# Shaping a helical minibinder to a largely nonpolar site

Nonpolar side chains favor leaving water, but burying them often also buries polar groups, which then need new hydrogen-bond partners. That was the problem posed by this site on a polyhydroxyalkanoic acid system family protein from a Planctomycetaceae bacterium, where leucines, valines and phenylalanines lay among charged residues and backbone groups. All structures and binding effects described here were computed, and none was measured.

The target sequence, possibly one domain of the protein: MSEMKFAVKHDRTLQEARDVLEQTVNDAQAKFGFMIDKITWNDDRTQAEIAAKGAEIKAWVDPTEVHLTLDIPLLNKFLSGPIIQNLKGLVEDNFQKKLTDDSV

The starting design, an 84-residue helical binder: DSDEEARAVIRLLESRRSSYRRMIEAVEKEMKKTKNGGELEDLAELEAELRLAFDLASFALSFARLLVPRLRETEEERRRRAAQ

Computed backbone of the complex, before any changes:
Amino acid sequence: MSEMKFAVKHDRTLQEARDVLEQTVNDAQAKFGFMIDKITWNDDRTQAEIAAKGAEIKAWVDPTEVHLTLDIPLLNKFLSGPIIQNLKGLVEDNFQKKLTDDSV
Amino acid sequence: DSDEEARAVIRLLESRRSSYRRMIEAVEKEMKKTKNGGELEDLAELEAELRLAFDLASFALSFARLLVPRLRETEEERRRRAAQ
């Protein structure tokens, strides 16, 4: 499962929510622009889709809620139990090897 | 409730970012001990993928942490409105 999402009620007018969404997208672009490929707004600027390296963020507001969908397949690659446990095991084995070498 | 879903997403992203950071550190330590060029290339490839995962988690986390609080009335705003 590579998709994470939520919807949260907001305390703003629709116009205020649009302004906040735009500011948040601009701030994200300023900080993470190096990984952003494209930003697409709908006609009334209530929805932004952000395409990044191997990820897609979709954010939109309506009169009462803000919605966020995060599709980041690479995080899913490392979220599966067998893959995560194998990586953790590799780290632990290297640490144990280091302690043994130190005692010789 | 919907606040719990947002907090769960944020907590998951925080946990993943931390895990990737630790894995990157372990890979870097192993690379310092590795003299075989083929093994070094394999470790560098793994580190690059872990760094991309770390950066994507950081990006998503920053976006979520900024967006939700900005859409909620702060205590200061509430007090100002009540004082009007």
């Amino acid at each position: 499962m590579s998709e994470m999402k939520f919807a949260v009620k907001h305390d703003r007018t629709l116009q205020e929510a649009r302004d906040v969404l735009e500011q948040t997208v601009n701030d994200a672009q300023a900080k993470f622009g190096f990984m952003i490929d494209k930003i697409t707004w709908n006609d009334d600027r209530t929805q932004a889709e952000i395409a990044a390296k191997g990820a897609e963020i979709k954010a939109w507001v309506d009169p009462t809620e803000v919605h966020l969908t995060l599709d980041i397949p690479l995080l899913n690659k490392f979220l599966s139990g067998p893959i995560i446990q194998n990586l953790k095991g590799l780290v632990e084995d290297n640490f144990q090897k280091k302690l043994t070498d130190d005692s010789v | 409730d919907s606040d719990e879903e947002a907090r769960a997403v944020i907590r998951l992203l925080e946990s993943r970012r931390s895990s990737y950071r630790r894995m990157i550190e372990a890979v870097e330590k192993e690379m310092k001990k590795t003299k075989n060029g083929g093994e070094l290339e394999d470790l560098a490839e793994l580190e690059a993928e872990l760094r991309l995962a770390f950066d994507l988690a950081s990006f998503a986390l920053s976006f979520a942490r900024l967006l939700v609080p900005r859409l909620r009335e702060t205590e200061e705003e509430r007090r100002r409105r009540a004082a009007q």

Each trial mutated the binder and compared the result with the current lead, initially the starting design. Mutations were carried forward only when the prediction improved.

## The binder's loop and first helix

Trial 1 combined Glu30Gln, in the first helix, with Arg72Gly, in the loop after the second, and was expected to hurt binding. Position 30 merely traded a faint contact with target Asn94 for one with Leu90. Arg72 had hydrogen-bonded to the backbone of target Lys9 and, through its own backbone, to Arg12, whereas glycine only grazed Val8 and Lys9. Nearby bonds to target Asp11 and Arg12 also disappeared. Flexible glycine may have loosened the loop, although neither mutation was tested alone.

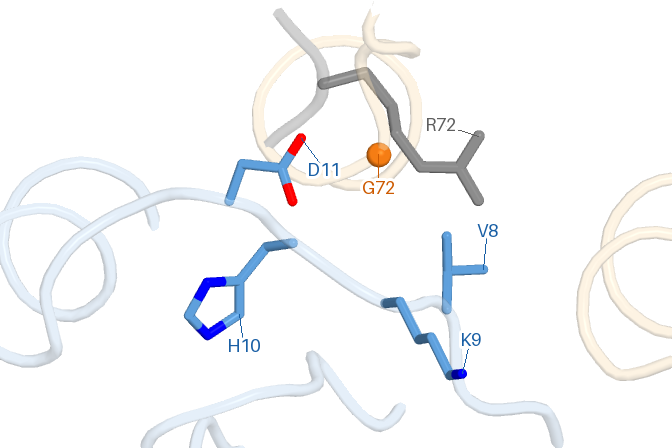
Arg72Gly beside target Val8, Lys9, His10 and Asp11, with the old side chain in gray, the new in orange and target residues in blue. Dashes in these pictures mark polar contacts in a single prediction; only those that persist from model to model count as bonds in the text.

In trial 2, Ala6Pro was expected to make little difference. Proline kept alanine's contact with target Phe6 and added Val8, while the binder's Ser2 and Arg72 lost hydrogen bonds to the target backbone. Proline lacks the amide hydrogen that helices rely on, but it may have been tolerated this near the start of one.

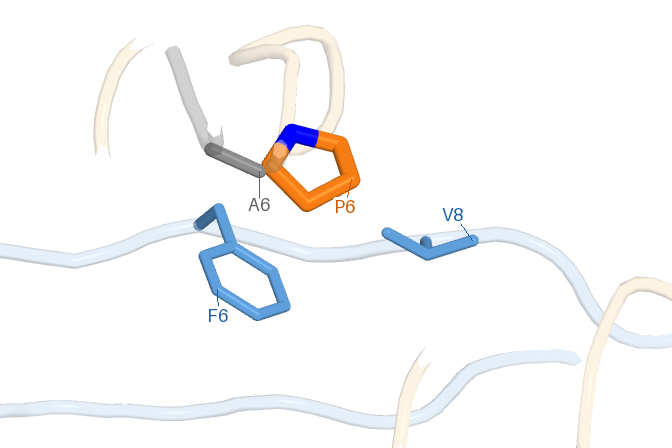
Ala6Pro with target Phe6 and Val8.

## Along the second helix

Glu49Ala, in trial 3, left predicted binding about the same. Alanine still touched target Phe78 but could not keep glutamate's salt bridge to Lys77. The binder also shifted, rearranging its first helix against target Met4 and Phe6. The bridge appeared dispensable, perhaps because water solvates such charges nearly as well as a partner does.

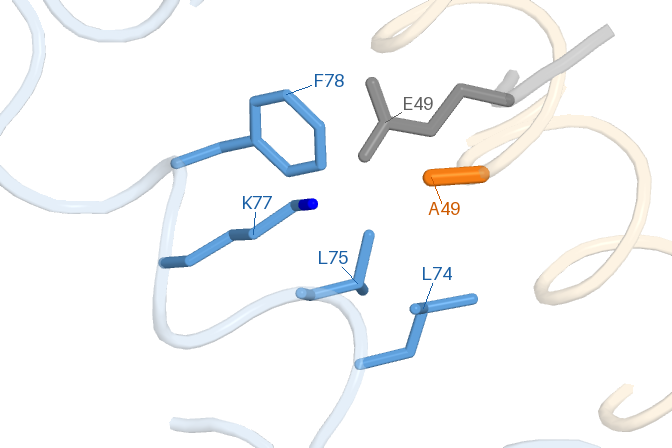
Glu49Ala near target Leu74, Leu75, Lys77 and Phe78.

Trial 4, Leu66Asn, was expected neither to help nor to hurt. Both side chains only brushed target Thr24, so there was little packing to lose. The bonds from binder Leu71, Arg72 and Glu77 to target Asp11 and Arg12 vanished here too, which suggested that their loss alone did not explain trial 1.

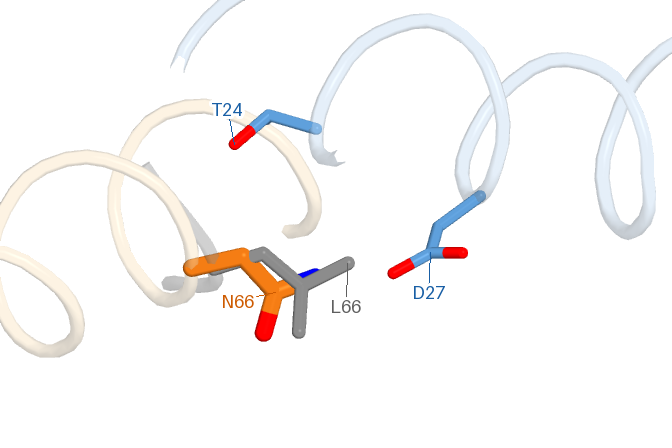
Leu66Asn near target Thr24 and Asp27.

Trial 5 paired Phe59Tyr with Phe63Trp and was expected to hurt binding badly. Binder Phe59 had nestled among target Phe32, Met35, Ile36, Ile50 and Ile57, and tyrosine kept all but Ile50. Tryptophan retained Phe63's neighbors: target Thr24, Val25, Ala28, Ile50, Ile57, Ala59 and Leu68. Such similar contacts did not explain so large a drop. A buried hydroxyl or a crowded larger ring could have been responsible, and the pairing left open which.

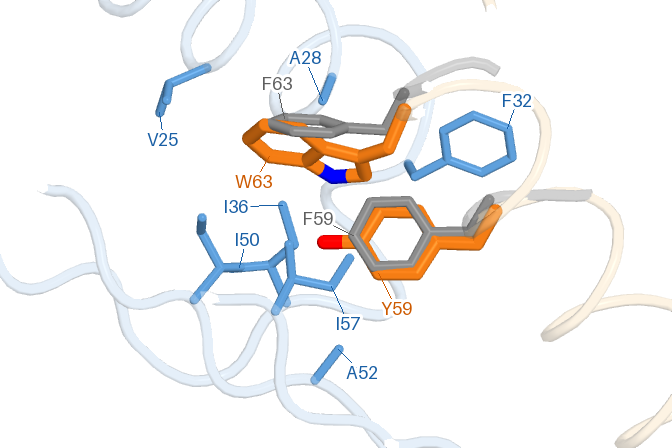
Phe59Tyr and Phe63Trp among target Val25, Ala28, Phe32, Ile36, Ile50, Ala52 and Ile57.

Leu67Lys followed in trial 6 and was expected to hurt. Leucine had lain against target Leu21, Thr24 and Val66, but lysine reached only Thr24. A charged amine is costly to remove from water and probably suited this greasy recess poorly. A new salt bridge between binder Arg78 and target Asp11 did not make up the difference.

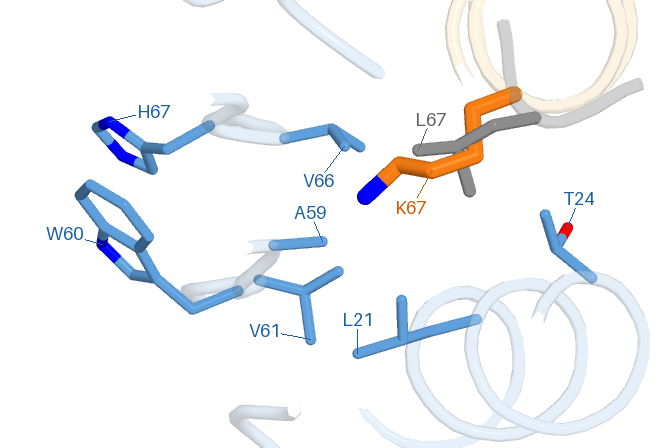
Leu67Lys with target Leu21, Thr24, Ala59, Trp60, Val61, Val66 and His67.

## The end of the second helix and the binder's amino terminus

For Leu71Tyr, in trial 7, no real change was expected. Tyrosine kept leucine's contacts with target His10, Ala17, Val20 and Val66, added Val61, and hydrogen-bonded to the backbone of Ala17 and Leu21. It gave up the Arg12 contact and a backbone bond to Asp11. The position evidently had room for a ring, and gains and losses may have canceled.

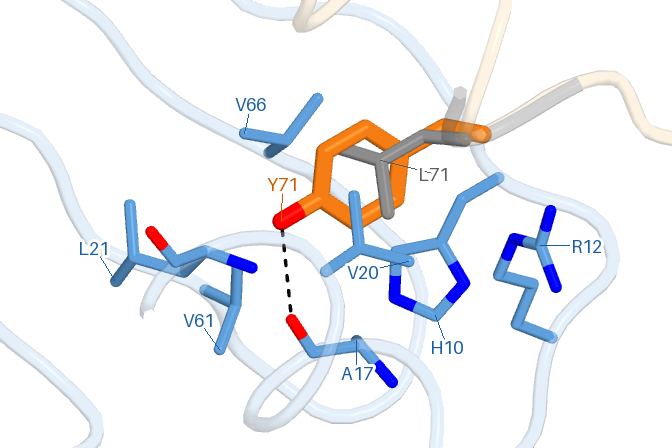
Leu71Tyr among target His10, Arg12, Ala17, Val20, Leu21, Val61 and Val66.

Trial 8 introduced Asp3Thr, with an essentially neutral predicted effect. Aspartate and threonine both sat at the fringe of the interface, scarcely reaching target Val8, so the lost charge probably had little to act on.

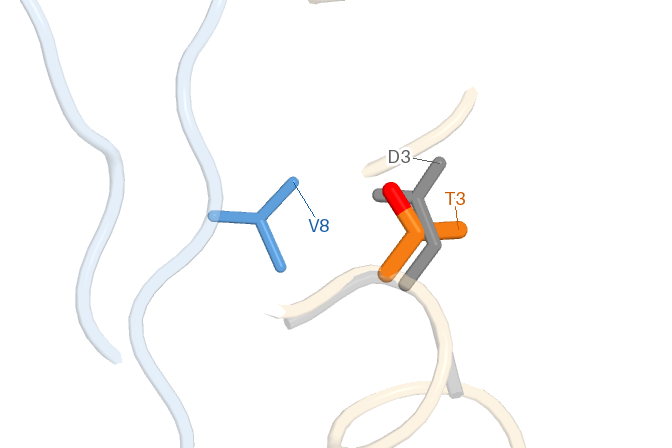
Asp3Thr beside target Val8.

Leu67Tyr, in trial 9, was expected to hurt binding. Tyrosine kept target Leu21 and Val66, lost Thr24, reached Ala59 and Leu68, and hydrogen-bonded to the backbone of Trp60 and His67. The added contacts did not translate into a better prediction. Taken with lysine, this suggested a preference for a compact, wholly nonpolar side chain at position 67.

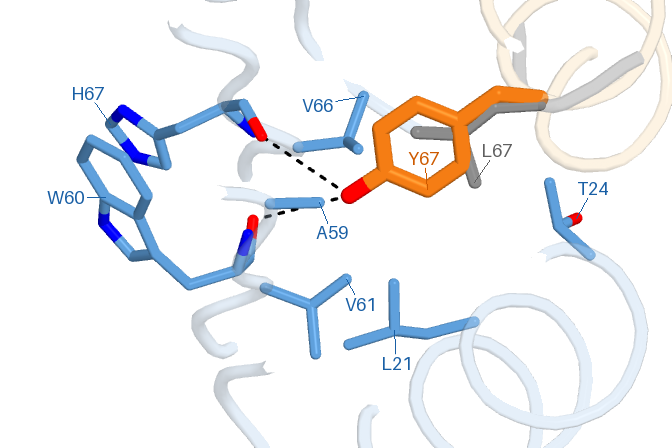
Leu67Tyr with target Leu21, Thr24, Ala59, Trp60, Val61, Val66 and His67.

Trial 10 joined Phe63Asn to Leu71Ile, a combination expected to hurt severely. The variant could not be placed reliably on the target, so its contacts were unknown. Small, polar asparagine would plausibly leave Phe63's hydrophobic pocket underfilled. However, isoleucine branches close to the backbone and might also have disturbed Leu71's fit against target Ala17, Val20 and Val66.

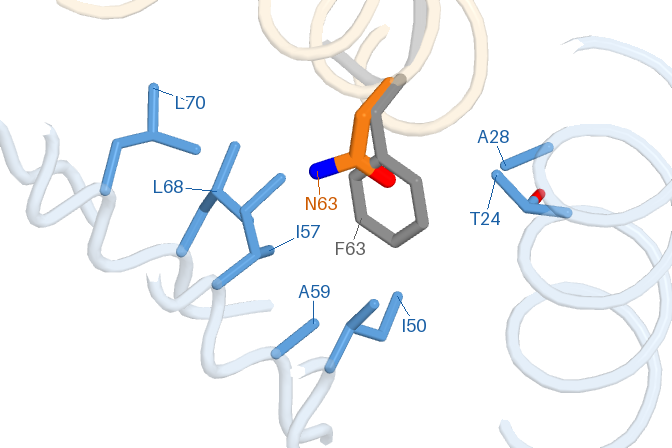
Phe63Asn, laid onto the earlier design's pose, among target Thr24, Ala28, Ile50, Ile57, Ala59, Leu68 and Leu70.

With Asp3Ser, in trial 11, predicted binding hardly moved. Serine stayed as marginal to target Val8 as aspartate and threonine had been, consistent with a position that contributed little.

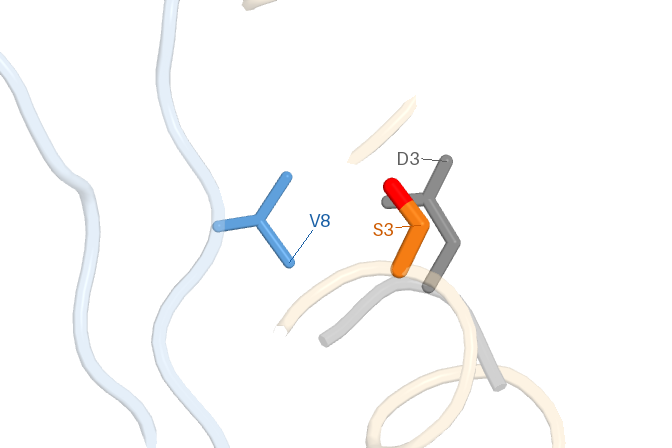
Asp3Ser beside target Val8.

Ser2Leu and Leu13Ile, together in trial 12, were expected to leave binding much as it was. Leucine replaced serine's hydrogen bond to the backbone of target Ala7 with nonpolar contact against the same residue. Isoleucine preserved position 13's contact with target Met4. Both exchanges seemed roughly even, and the starting design remained the current lead.

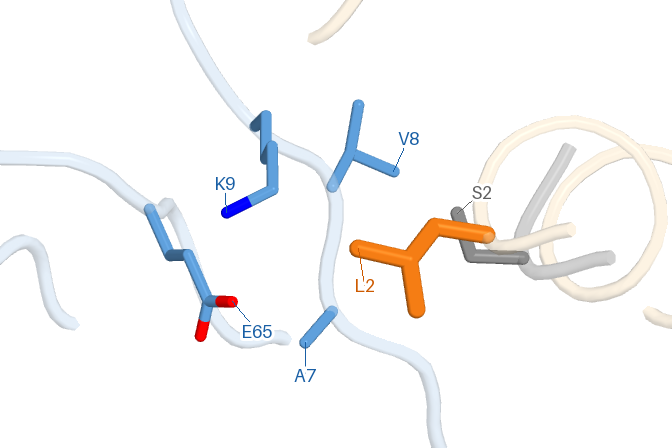
Ser2Leu near target Ala7, Val8, Lys9 and Glu65.

## Around target Leu75 and Phe78

Trial 13 made the first-helix mutation Tyr20Phe, which was expected to help. Both rings rested against target Leu75 and Phe78, and tyrosine's hydroxyl had shown no hydrogen bond to the target. Removing it probably spared the cost of holding an unpaired polar group against a nonpolar surface. Although binder Ser2 lost its bond to target Ala7, this variant became the current lead.

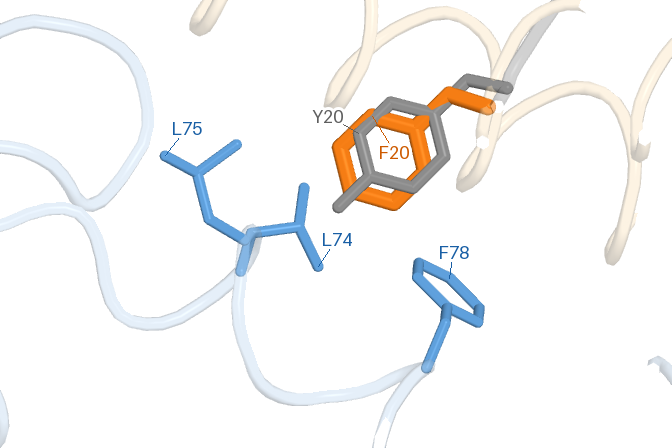
Tyr20Phe with target Leu74, Leu75 and Phe78.

In trial 14, no clear effect was expected from Ala53Gly with Ser58Ala, both in the second helix. Glycine reduced alanine's contact with target Leu74 to a light touch, while position 58 stayed against Phe32. Binder Arg16 gained contact and a backbone hydrogen bond with target Leu75, which may have offset the lost methyl group.

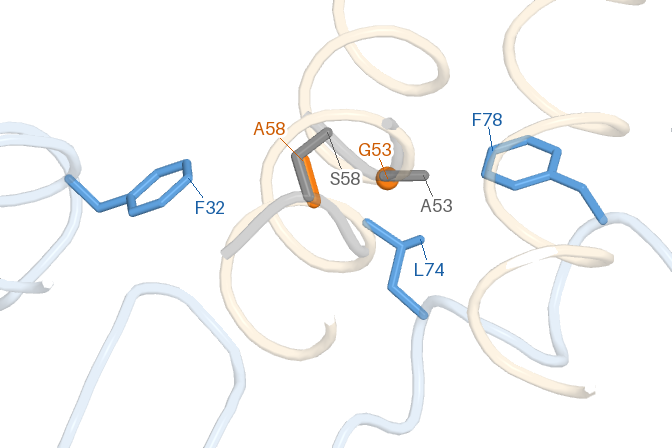
Ala53Gly and Ser58Ala near target Phe32, Leu74 and Phe78.

Trial 15 combined Glu49Gln with Glu73Asp and was also expected to be about neutral. Glutamine turned the salt bridge with target Lys77 into a hydrogen bond and still touched Phe78, again suggesting that position 49 needed no charge. In the loop, Asp73 kept its backbone bond to target Asp11 and gained a salt bridge to Arg12, but it also brought like charges together near Asp11.

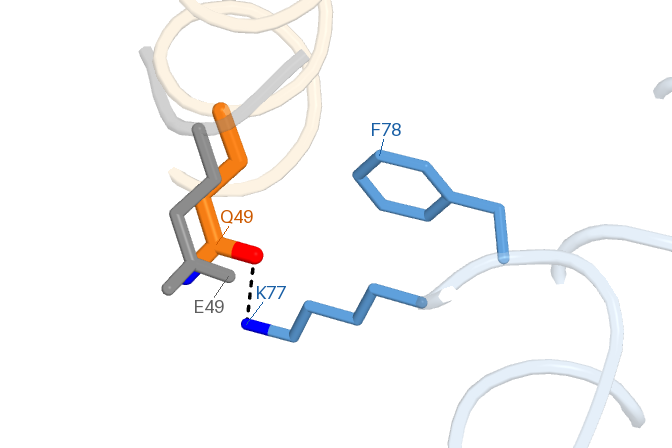
Glu49Gln with target Lys77 and Phe78.

## Along the target's first strand

Val9Glu and Ala60Gly, in trial 16, were expected to help binding. In the first helix, glutamate kept valine's contacts with target Met4 and Phe6, and added both contact with Lys5 and a hydrogen bond to its backbone. Its methylenes could plausibly cover nonpolar surface while its tip found a polar partner. In the second helix, alanine had pressed against target Leu70, whereas glycine only skimmed Met4, Ile57 and Leu70, perhaps letting the helix settle differently. Neither mutation could be credited alone, and both were carried forward.

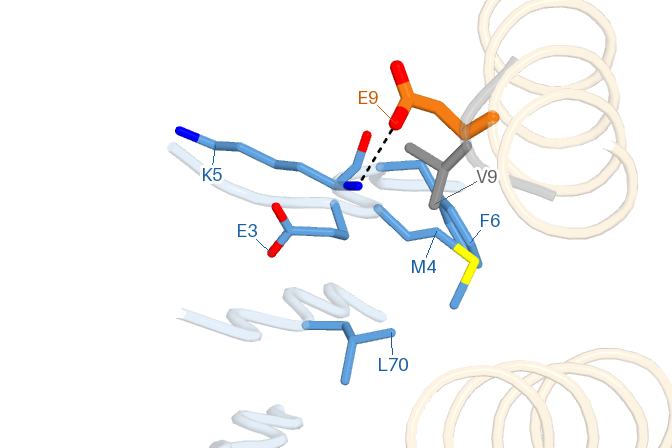
Val9Glu with target Glu3, Met4, Lys5, Phe6 and Leu70.

## The whole interface

The best design overall carried Val9Glu, Tyr20Phe and Ala60Gly. It was predicted to bind far better than the starting design, with a confidently modeled interface.

Its sequence: DSDEEARAEIRLLESRRSSFRRMIEAVEKEMKKTKNGGELEDLAELEAELRLAFDLASFGLSFARLLVPRLRETEEERRRRAAQ

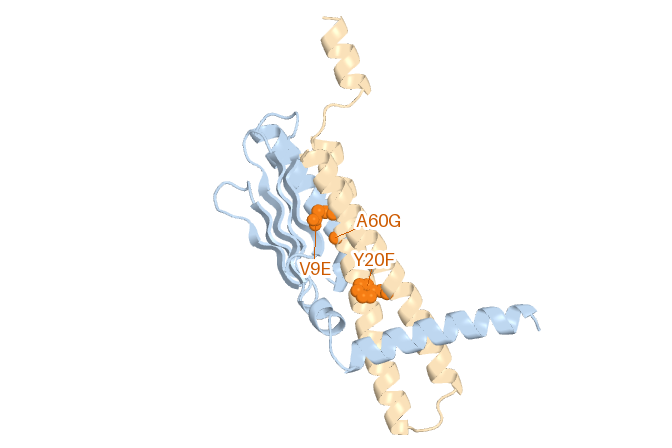
The final complex, with the target in pale blue, the binder in pale orange and side chains that differ from the start as orange spheres.

The predictions favored a nonpolar core on the binder's second helix: Phe59 against target Phe32, Met35 and Ile36, Phe63 among Val25, Ala28, Ile50 and Ile57, and Leu67 against Leu21 and Val66. They disfavored lysine or tyrosine at position 67. Both variants that changed Phe63 fared very poorly, though each carried another mutation.

Around that core, the predictions favored phenylalanine over tyrosine at position 20, facing target Leu75, and Glu9 along the target's first strand together with Gly60. Position 71 accepted leucine or tyrosine, while Arg72 seemed worth retaining on the evidence of a paired mutation. Positions 3, 6, 49 and 66 tolerated the substitutions tried. Overall, the modeled target favored snug nonpolar side chains in its pockets, with added bulk or polarity there to be avoided, and extra hydrogen bonds did not guarantee a gain.